Q: The target is an Asp23/Gls24 family envelope stress response protein from Rhodococcus: MNPGSAAQANAADLVVDAALSVPGVVGLHRGAFGEVATYLPGRRVEGVRLTDQLCAVHIVVRIPADLPAVADAVRVRVSPLVDVPVQVTIEDVHAGEREGAPS

The starting binder is a nanobody, numbered sequentially along its chain: EVQVVESGGGLVQPGGSLRLSCAASGFTFDSRKTVMGWYRQAPGNQHERVAIILPGDFTVYPDSVKGRFTISRDNAKNTGYLQMNSLKSEDTAVYYCAAGRPKVDNYYYWGQGTQVTVSS

Here is the predicted structure of the unmutated complex.
């Protein structure tokens, strides 16, 4: 069994997983206008823009937190998954709320 | 030539447990480079990722299985595992293992699947 575009689809999904593995990351953020996404057959991966030149990851972080340390942890965990530079942007912060509720 | 082969599926009652295995050959698992995951597909549904273990051994689960399923791997045996506890009827699906090295391989290598049926 071999899903079509499996390599590209898996890369963007893996980037999401790596970001979510970092303590303090409560979600990905699609950007103010929904512009941060990777498009795959039949779906889109929000919060990750993966191109052949760049991997942009936009996250939401629960505070209080060491924001630079959280962003650096995301970059470190994403870097083994892609062959392009990784940029991490903390798009929003949430105080004390449950995970998975992006604004 | 790389292969992954799943085993350990079967019929189990609700509330029961199963442990799936994923035996890899053709490459050596490396905790710094290898990604391994478990996916499932029930009739009429899309594939759902149910567990993944990333380089550095970081793990991620969707809410539907978090707290009930545990992914692990034994690099010495080139084998990954999915421990499934507190099984529910909605866990009934064919379970697939996928593994690869993102910067080395262009594709994940998928197994043929193993059926898990949770029925009273």
């Amino acid at each position: 069994m071999n899903p079509g575009s499996a390599a590209q689809a898996n890369a963007a999904d893996l980037v999401v997983d790596a970001a979510l593995s970092v303590p303090g990351v409560v979600g990905l953020h699609r950007g103010a206008f929904g512009e941060v996404a990777t498009y795959l057959p039949g779906r889109r991966v929000e919060g990750v823009r993966l191109t052949d030149q760049l991997c942009a990851v936009h996250i939401v972080v629960r505070i209080p937190a060491d924001l630079p340390a959280v962003a650096d942890a995301v970059r470190v965990r994403v870097s083994p998954l892609v062959d392009v530079p990784v940029q991490v942007t903390i798009e929003d912060v949430h105080a004390g709320e449950r995970e998975g509720a992006p604004s | 030539e790389v292969q992954v082969v799943e085993s350990g599926g079967g019929l189990v009652q609700p509330g029961g447990s199963l442990r799936l295995s994923c035996a890899a050959s053709g490459f050596t698992f490396d905790s710094r480079k290898t990604v391994m995951g478990w996916y499932r597909q029930a009739p009429g549904n899309q594939h759902e990722r149910v567990a993944i273990i990333l380089p550095g051994d970081f793990t991620v689960y969707p809410d539907s299985v978090k707290g009930r399923f545990t992914i692990s791997r034994d690099n010495a045996k080139n084998t990954g595992y999915l421990q499934m506890n507190s099984l529910k009827s909605e866990d009934t699906a064919v379970y697939y293992c996928a593994a690869g090295r993102p910067k080395v391989d262009n594709y994940y290598y998928w197994g043929q699947g193993t059926q898990v049926t949770v029925s009273s």

Where does it sit?

A: It covers helical target residues L14, D17, A18, S21, R77, P80 and L81, plus nearby loops. Binder V35 and Y108 meet target L14, framework R49 forms a salt bridge with target D17, and CDR2 spans the helices. All structures and binding outcomes here are computed predictions, not measurements.

Q: Does the V35L variant hold onto the target as well as before?

A: No, it is predicted to hold less well. This CDR1 residue meets target L14 as either valine or leucine, so the extra bulk may fit poorly. New binder contacts with target P3 and G4 do not rescue it.

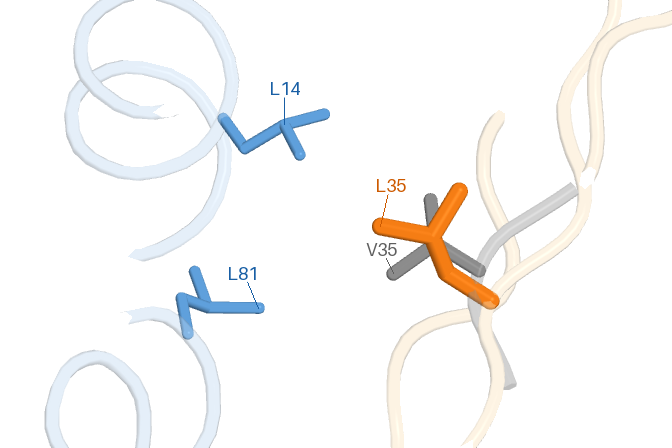
V35L near target L14 and L81, with the old side chain gray, the new one orange and target residues blue. The close-ups each come from a single predicted structure, whose polar contacts are dashed; the discussion ignores those that don't recur across predictions.

Q: Does L54D/T59I cost us anything in binding?

A: Yes, much predicted binding is lost, and no reliable pose emerges. In the parent's CDR2, L54 rests against target D17 and A18, while T59 grazes target S21. An aspartate beside that acidic residue may be repelled, though either mutation could contribute.

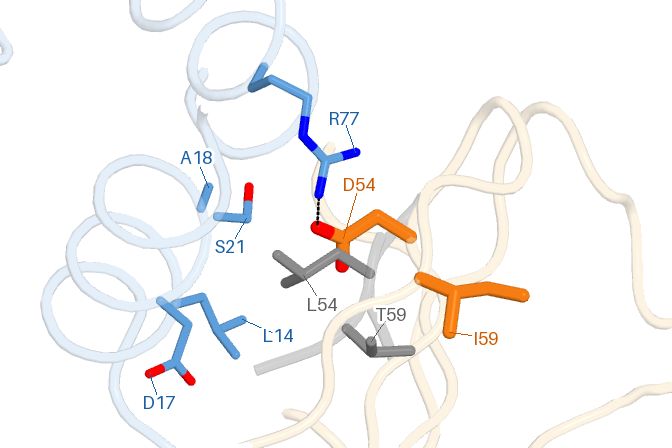
L54D/T59I near target D17, A18 and S21.

Q: Does P55E/Y108W weaken the interaction?

A: Yes, the modelled interaction weakens sharply, leaving the binder's placement uncertain. Parent P55 lies against target P80 and L81, and Y108 against target L14. Glutamate brings charge to a nonpolar patch, and tryptophan may be too bulky.

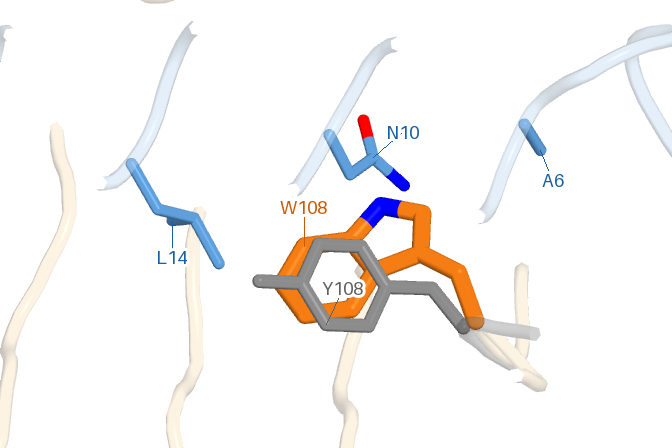
Y108W laid onto the parent's pose, near target A6, N10 and L14.

Q: Does R32S/P55D hold on as well as the parent?

A: No, its predicted hold is far poorer, with no dependable pose. Binder R32 only brushes target P80, whereas P55 sits against target P80 and L81. Charge on that patch is a plausible cause, but is not tested alone.

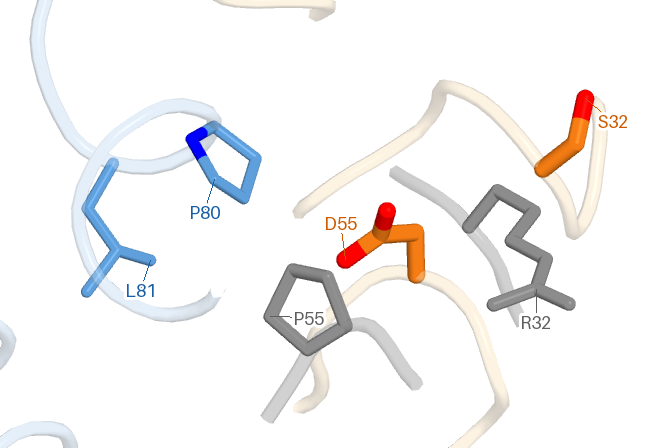
R32S/P55D near target P80 and L81.

Q: Does F29S cost any binding?

A: No, predicted binding stays about the same. Neither phenylalanine nor serine at this CDR1 position makes a lasting target contact, which may explain the tolerance. The starting design remains the parent.

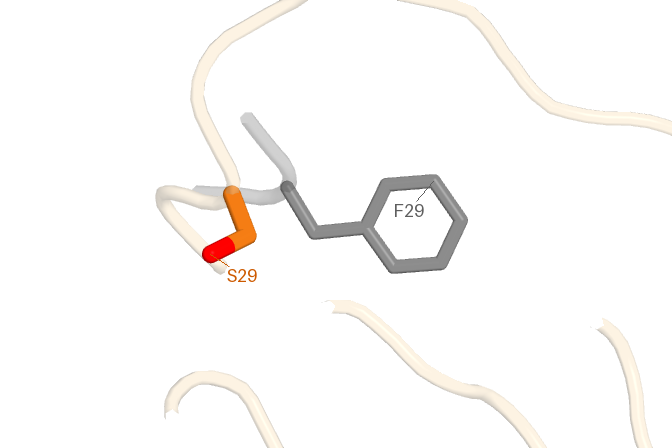
F29S, with no target residue close enough to draw.

Q: Does F58E/V60N loosen the interaction?

A: Yes, it is predicted to loosen greatly, with no convincing placement. In the parent, F58 leans on target R77, and V60 on target D17 and S21. Glutamate could in principle pair with arginine, but both mutations remove nonpolar surface that probably supports CDR2.

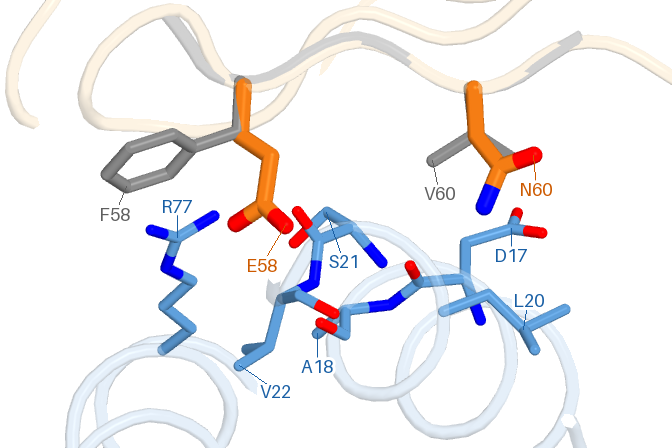
F58E/V60N laid onto the parent's pose, near target D17, S21 and R77.

Q: Does V35L/P55M keep the parent's grip?

A: No, the computed grip is far weaker and the pose unresolved. Parent V35 meets target L14, and P55 meets target P80 and L81. V35L alone does less harm, so P55M seems to add to the loss. Methionine is also nonpolar, suggesting that proline's shape or rigidity matters.

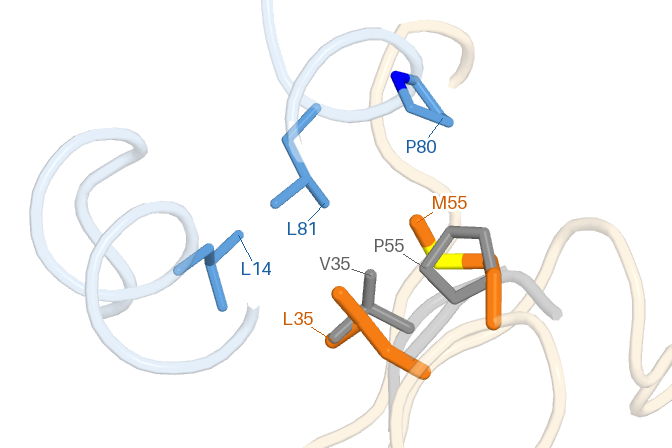
V35L/P55M near target L14, P80 and L81.

Q: Is there a binding cost to F58Y/V60L?

A: No, it gains predicted binding and becomes the parent. Binder Y58 keeps an aromatic ring against target R77, while the longer L60 retains target D17 and S21 and reaches nonpolar L20. In CDR3, N106 and Y108 gain backbone hydrogen bonds to target A9 and A7 respectively, and Y107 meets target A6. Broader packing may help, but neither mutation can be credited alone.

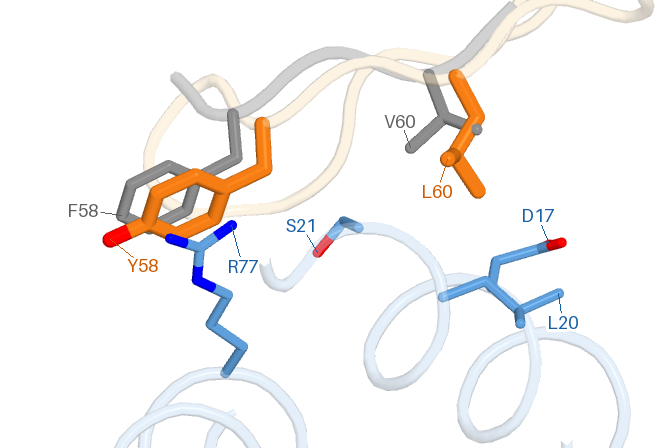
F58Y/V60L near target D17, L20, S21 and R77.

Q: Does L54H/N106Y weaken the interaction?

A: Yes, the prediction is much weaker, without a trustworthy pose. Parent L54 contacts target D17 and A18, and N106 pairs its backbone with that of target A9. A polar histidine ring may replace leucine poorly, and tyrosine may disturb the pairing.

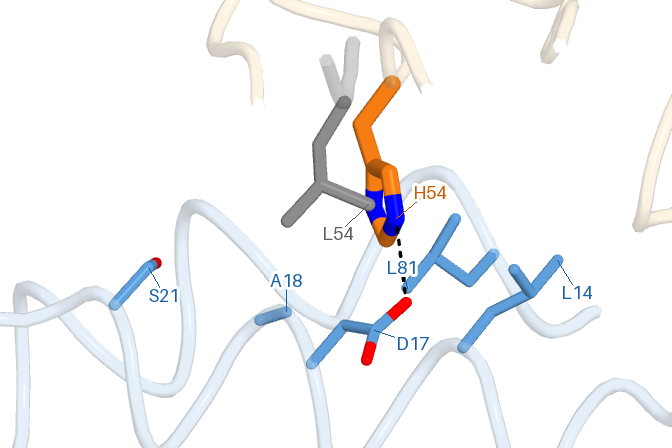
L54H near target L14, D17 and A18.

Q: Does L60S/N106V hold the target as firmly?

A: No, it is expected to hold less firmly. Binder S60 hydrogen-bonds to target D17 but gives up leucine's contacts with target L20 and S21, while V106 loses the backbone bond to target A9. CDR3 also sheds contacts with target A6 and L14. The new bond and added binder I52 packing against target D17 apparently cannot compensate.

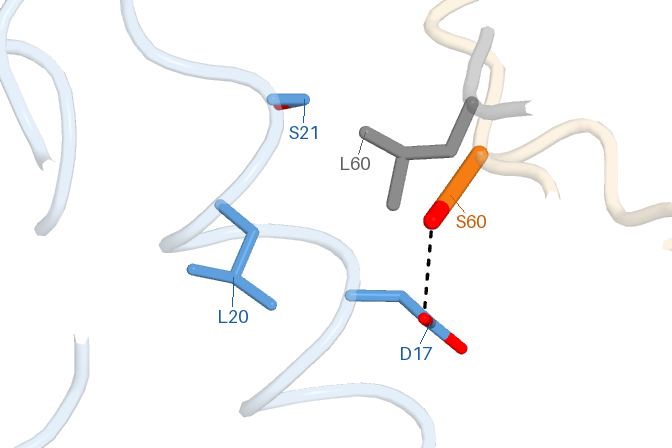
L60S near target D17, L20 and S21.

Q: Does V35M/I52R cost us binding?

A: Yes, the predicted loss is large, and the binder has no clear placement. Parent V35 touches target L14, while I52 skims target L14 and D17. Both replacements are longer and may crowd the interface, despite arginine's potential attraction to aspartate.

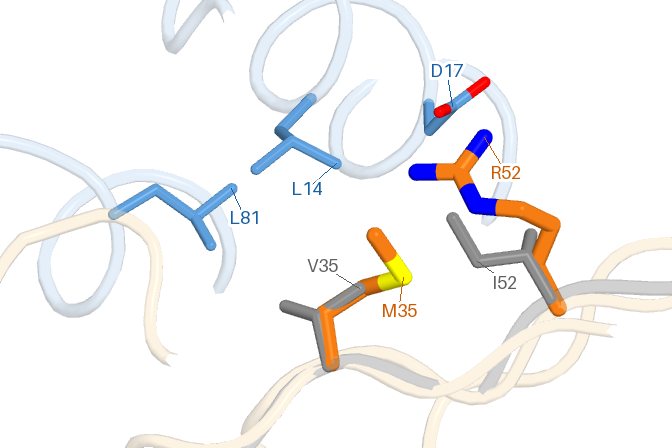
V35M/I52R laid onto the parent's pose, near target L14, D17 and L81.

Q: Is the interaction any weaker with Y58K/Y108S?

A: Yes, it is modelled as far weaker, with an uncertain pose. Parent Y58 lies against target R77, where lysine could be repelled. Parent Y108 contacts target A9 and bonds to the backbone of target A7. Serine could keep a backbone bond but offers little packing surface.

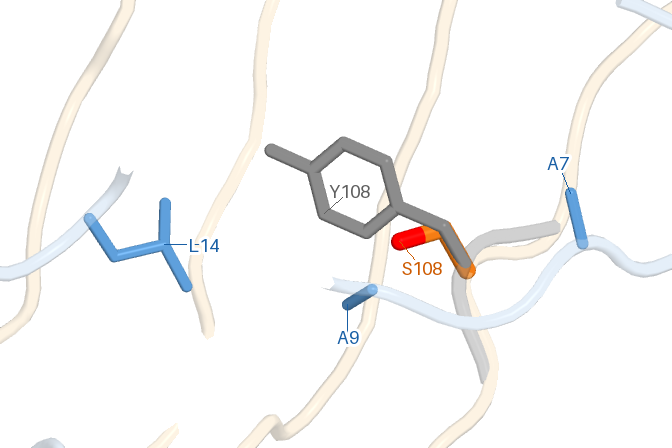
Y108S laid onto the parent's pose, near target A7, A9 and L14.

Q: Does N106D/Y107D still hold on as well?

A: No, its predicted hold slips. Binder D106 loses the backbone bond to target A9 and merely grazes target Q8. Binder Y107 spans target A6, A7 and Q8, but D107 keeps only the last. Elsewhere, binder W110 gains target P3 and L60 loses target S21. Reduced contact along the target's N-terminal stretch may explain the decline.

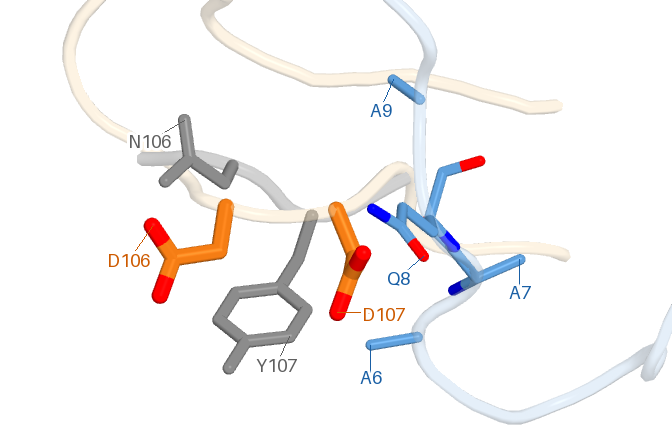
N106D/Y107D near target A6, A7, Q8 and A9.

Q: Does P55N/Y109N give up any binding?

A: Yes, a great deal in the prediction, which finds no secure pose. Parent P55 meets target P80 and L81, and Y109 meets target A6. Both rings give way to polar amides, which probably suit these nonpolar partners poorly.

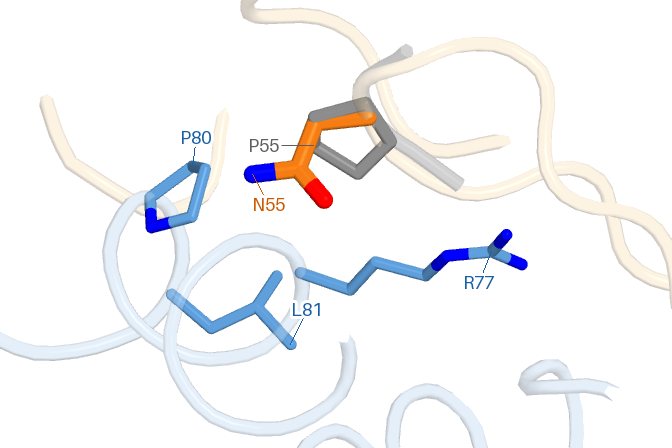
P55N laid onto the parent's pose, near target R77, P80 and L81.

Q: Does G100L weaken the interaction?

A: No, the modelled interaction tightens, and this variant becomes the parent. Glycine at this CDR3 position makes no stable contact, whereas leucine reaches target A9, plausibly filling a nonpolar gap. The gain comes despite losing binder P102 against target L14, Y107 against target A6, and K103's hydrogen bond to the target S79 backbone.

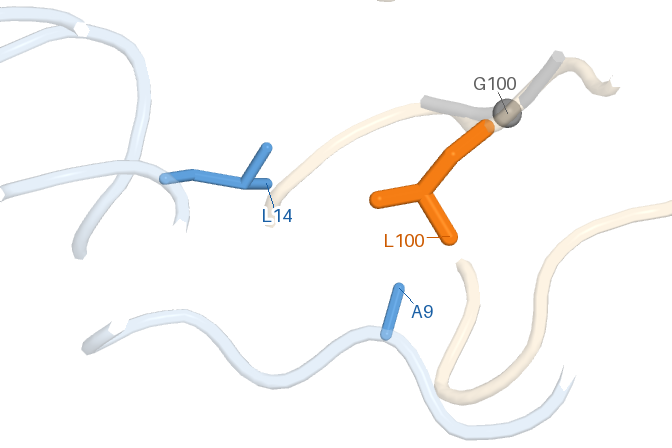
G100L near target A9 and L14.

Q: Does L54T/Y108K hold on as well as this parent?

A: No, it is predicted to hold far less well and cannot be placed reliably. Parent L54 covers target D17 and A18, and Y108 rests on target A9. Threonine may be too short, while lysine trades an aromatic face for a flexible, charged chain.

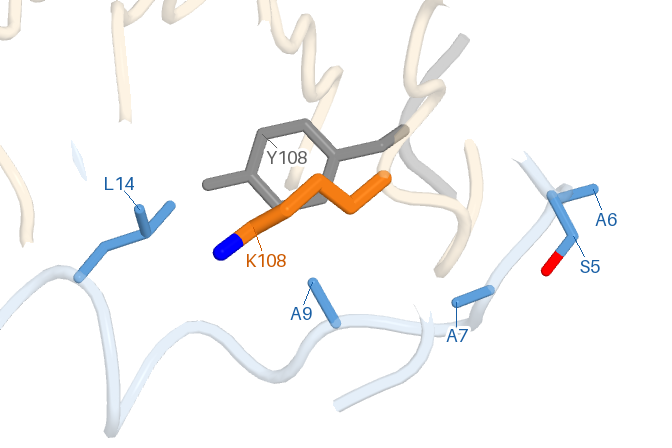
Y108K near target A7, A9 and L14.

Q: Does F29S/Y107D cost anything?

A: No, predicted binding improves, and both mutations carry forward. Binder position 29 still has no lasting contact, and position 107 goes from brushing target Q8 to brushing target A9. These contacts do not explain the gain. F29S alone is neutral and N106D/Y107D is unfavorable, but both involve earlier parents, so the credit remains uncertain.

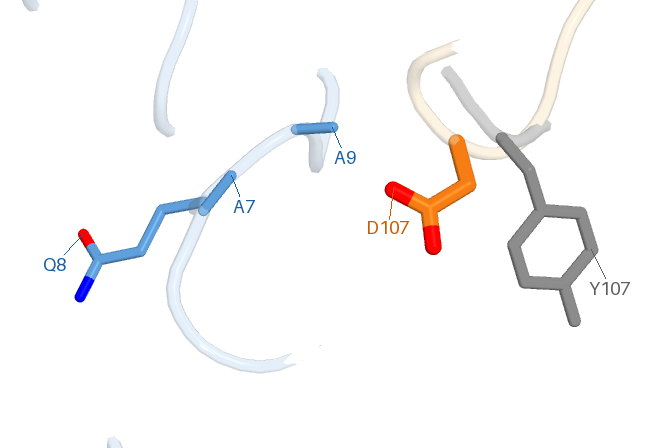
Y107D near target A7, Q8 and A9.

Q: Does P102M/K103Y loosen the interaction?

A: Yes, the computed interaction loosens severely, leaving no credible pose. Parent P102 touches target L81, while K103 lies along target L81, V82 and D83 and forms a salt bridge with the last. Tyrosine cannot supply that charge, and removing proline may reshape CDR3.

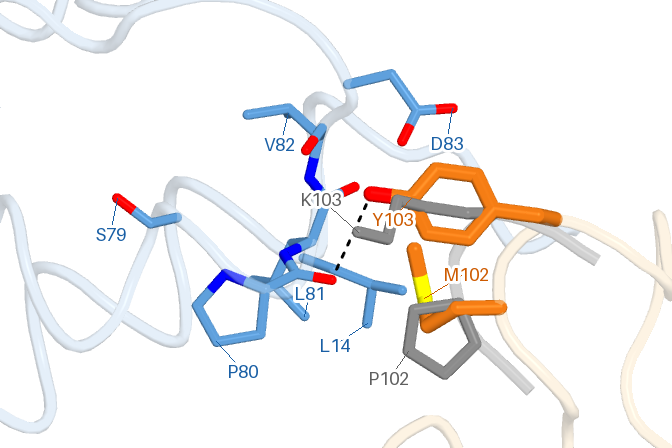
P102M/K103Y near target L81, V82 and D83.

Q: Which design comes out best overall?

A: The one carrying F29S/F58Y/V60L/G100L/Y107D, which has a confidently modelled interface and is predicted to bind far better than the start: EVQVVESGGGLVQPGGSLRLSCAASGFTSDSRKTVMGWYRQAPGNQHERVAIILPGDYTLYPDSVKGRFTISRDNAKNTGYLQMNSLKSEDTAVYYCAALRPKVDNDYYWGQGTQVTVSS

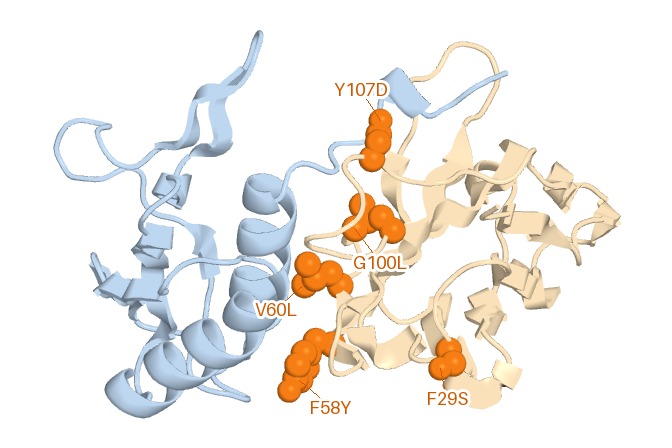
The final complex, with the target pale blue, the binder pale orange and side chains that differ from the start as orange spheres.

Q: What does this target want from a binder?

A: The predictions favor closely fitting nonpolar side chains over the helices: binder V35 on target L14, L54 on target D17 and A18, and P55 and P102 on target L81. They also favor an aromatic at binder position 58 against target R77, and leucines at 60 and 100, the first reaching target L20 and the second target A9 and L14.

Along the target's N-terminal stretch, the best model places binder Y108 and framework rings such as Y39 and W110. Positive charges at binder R49 and K103 pair with target D17 and D83 respectively.

The predictions disfavor enlarging binder V35, replacing P55, making positions 54 or 60 polar, putting charge at 58, or exchanging Y108 or the P102 and K103 pair. Apart from V35L, those warnings rest on paired mutations, so each position's own share is an inference.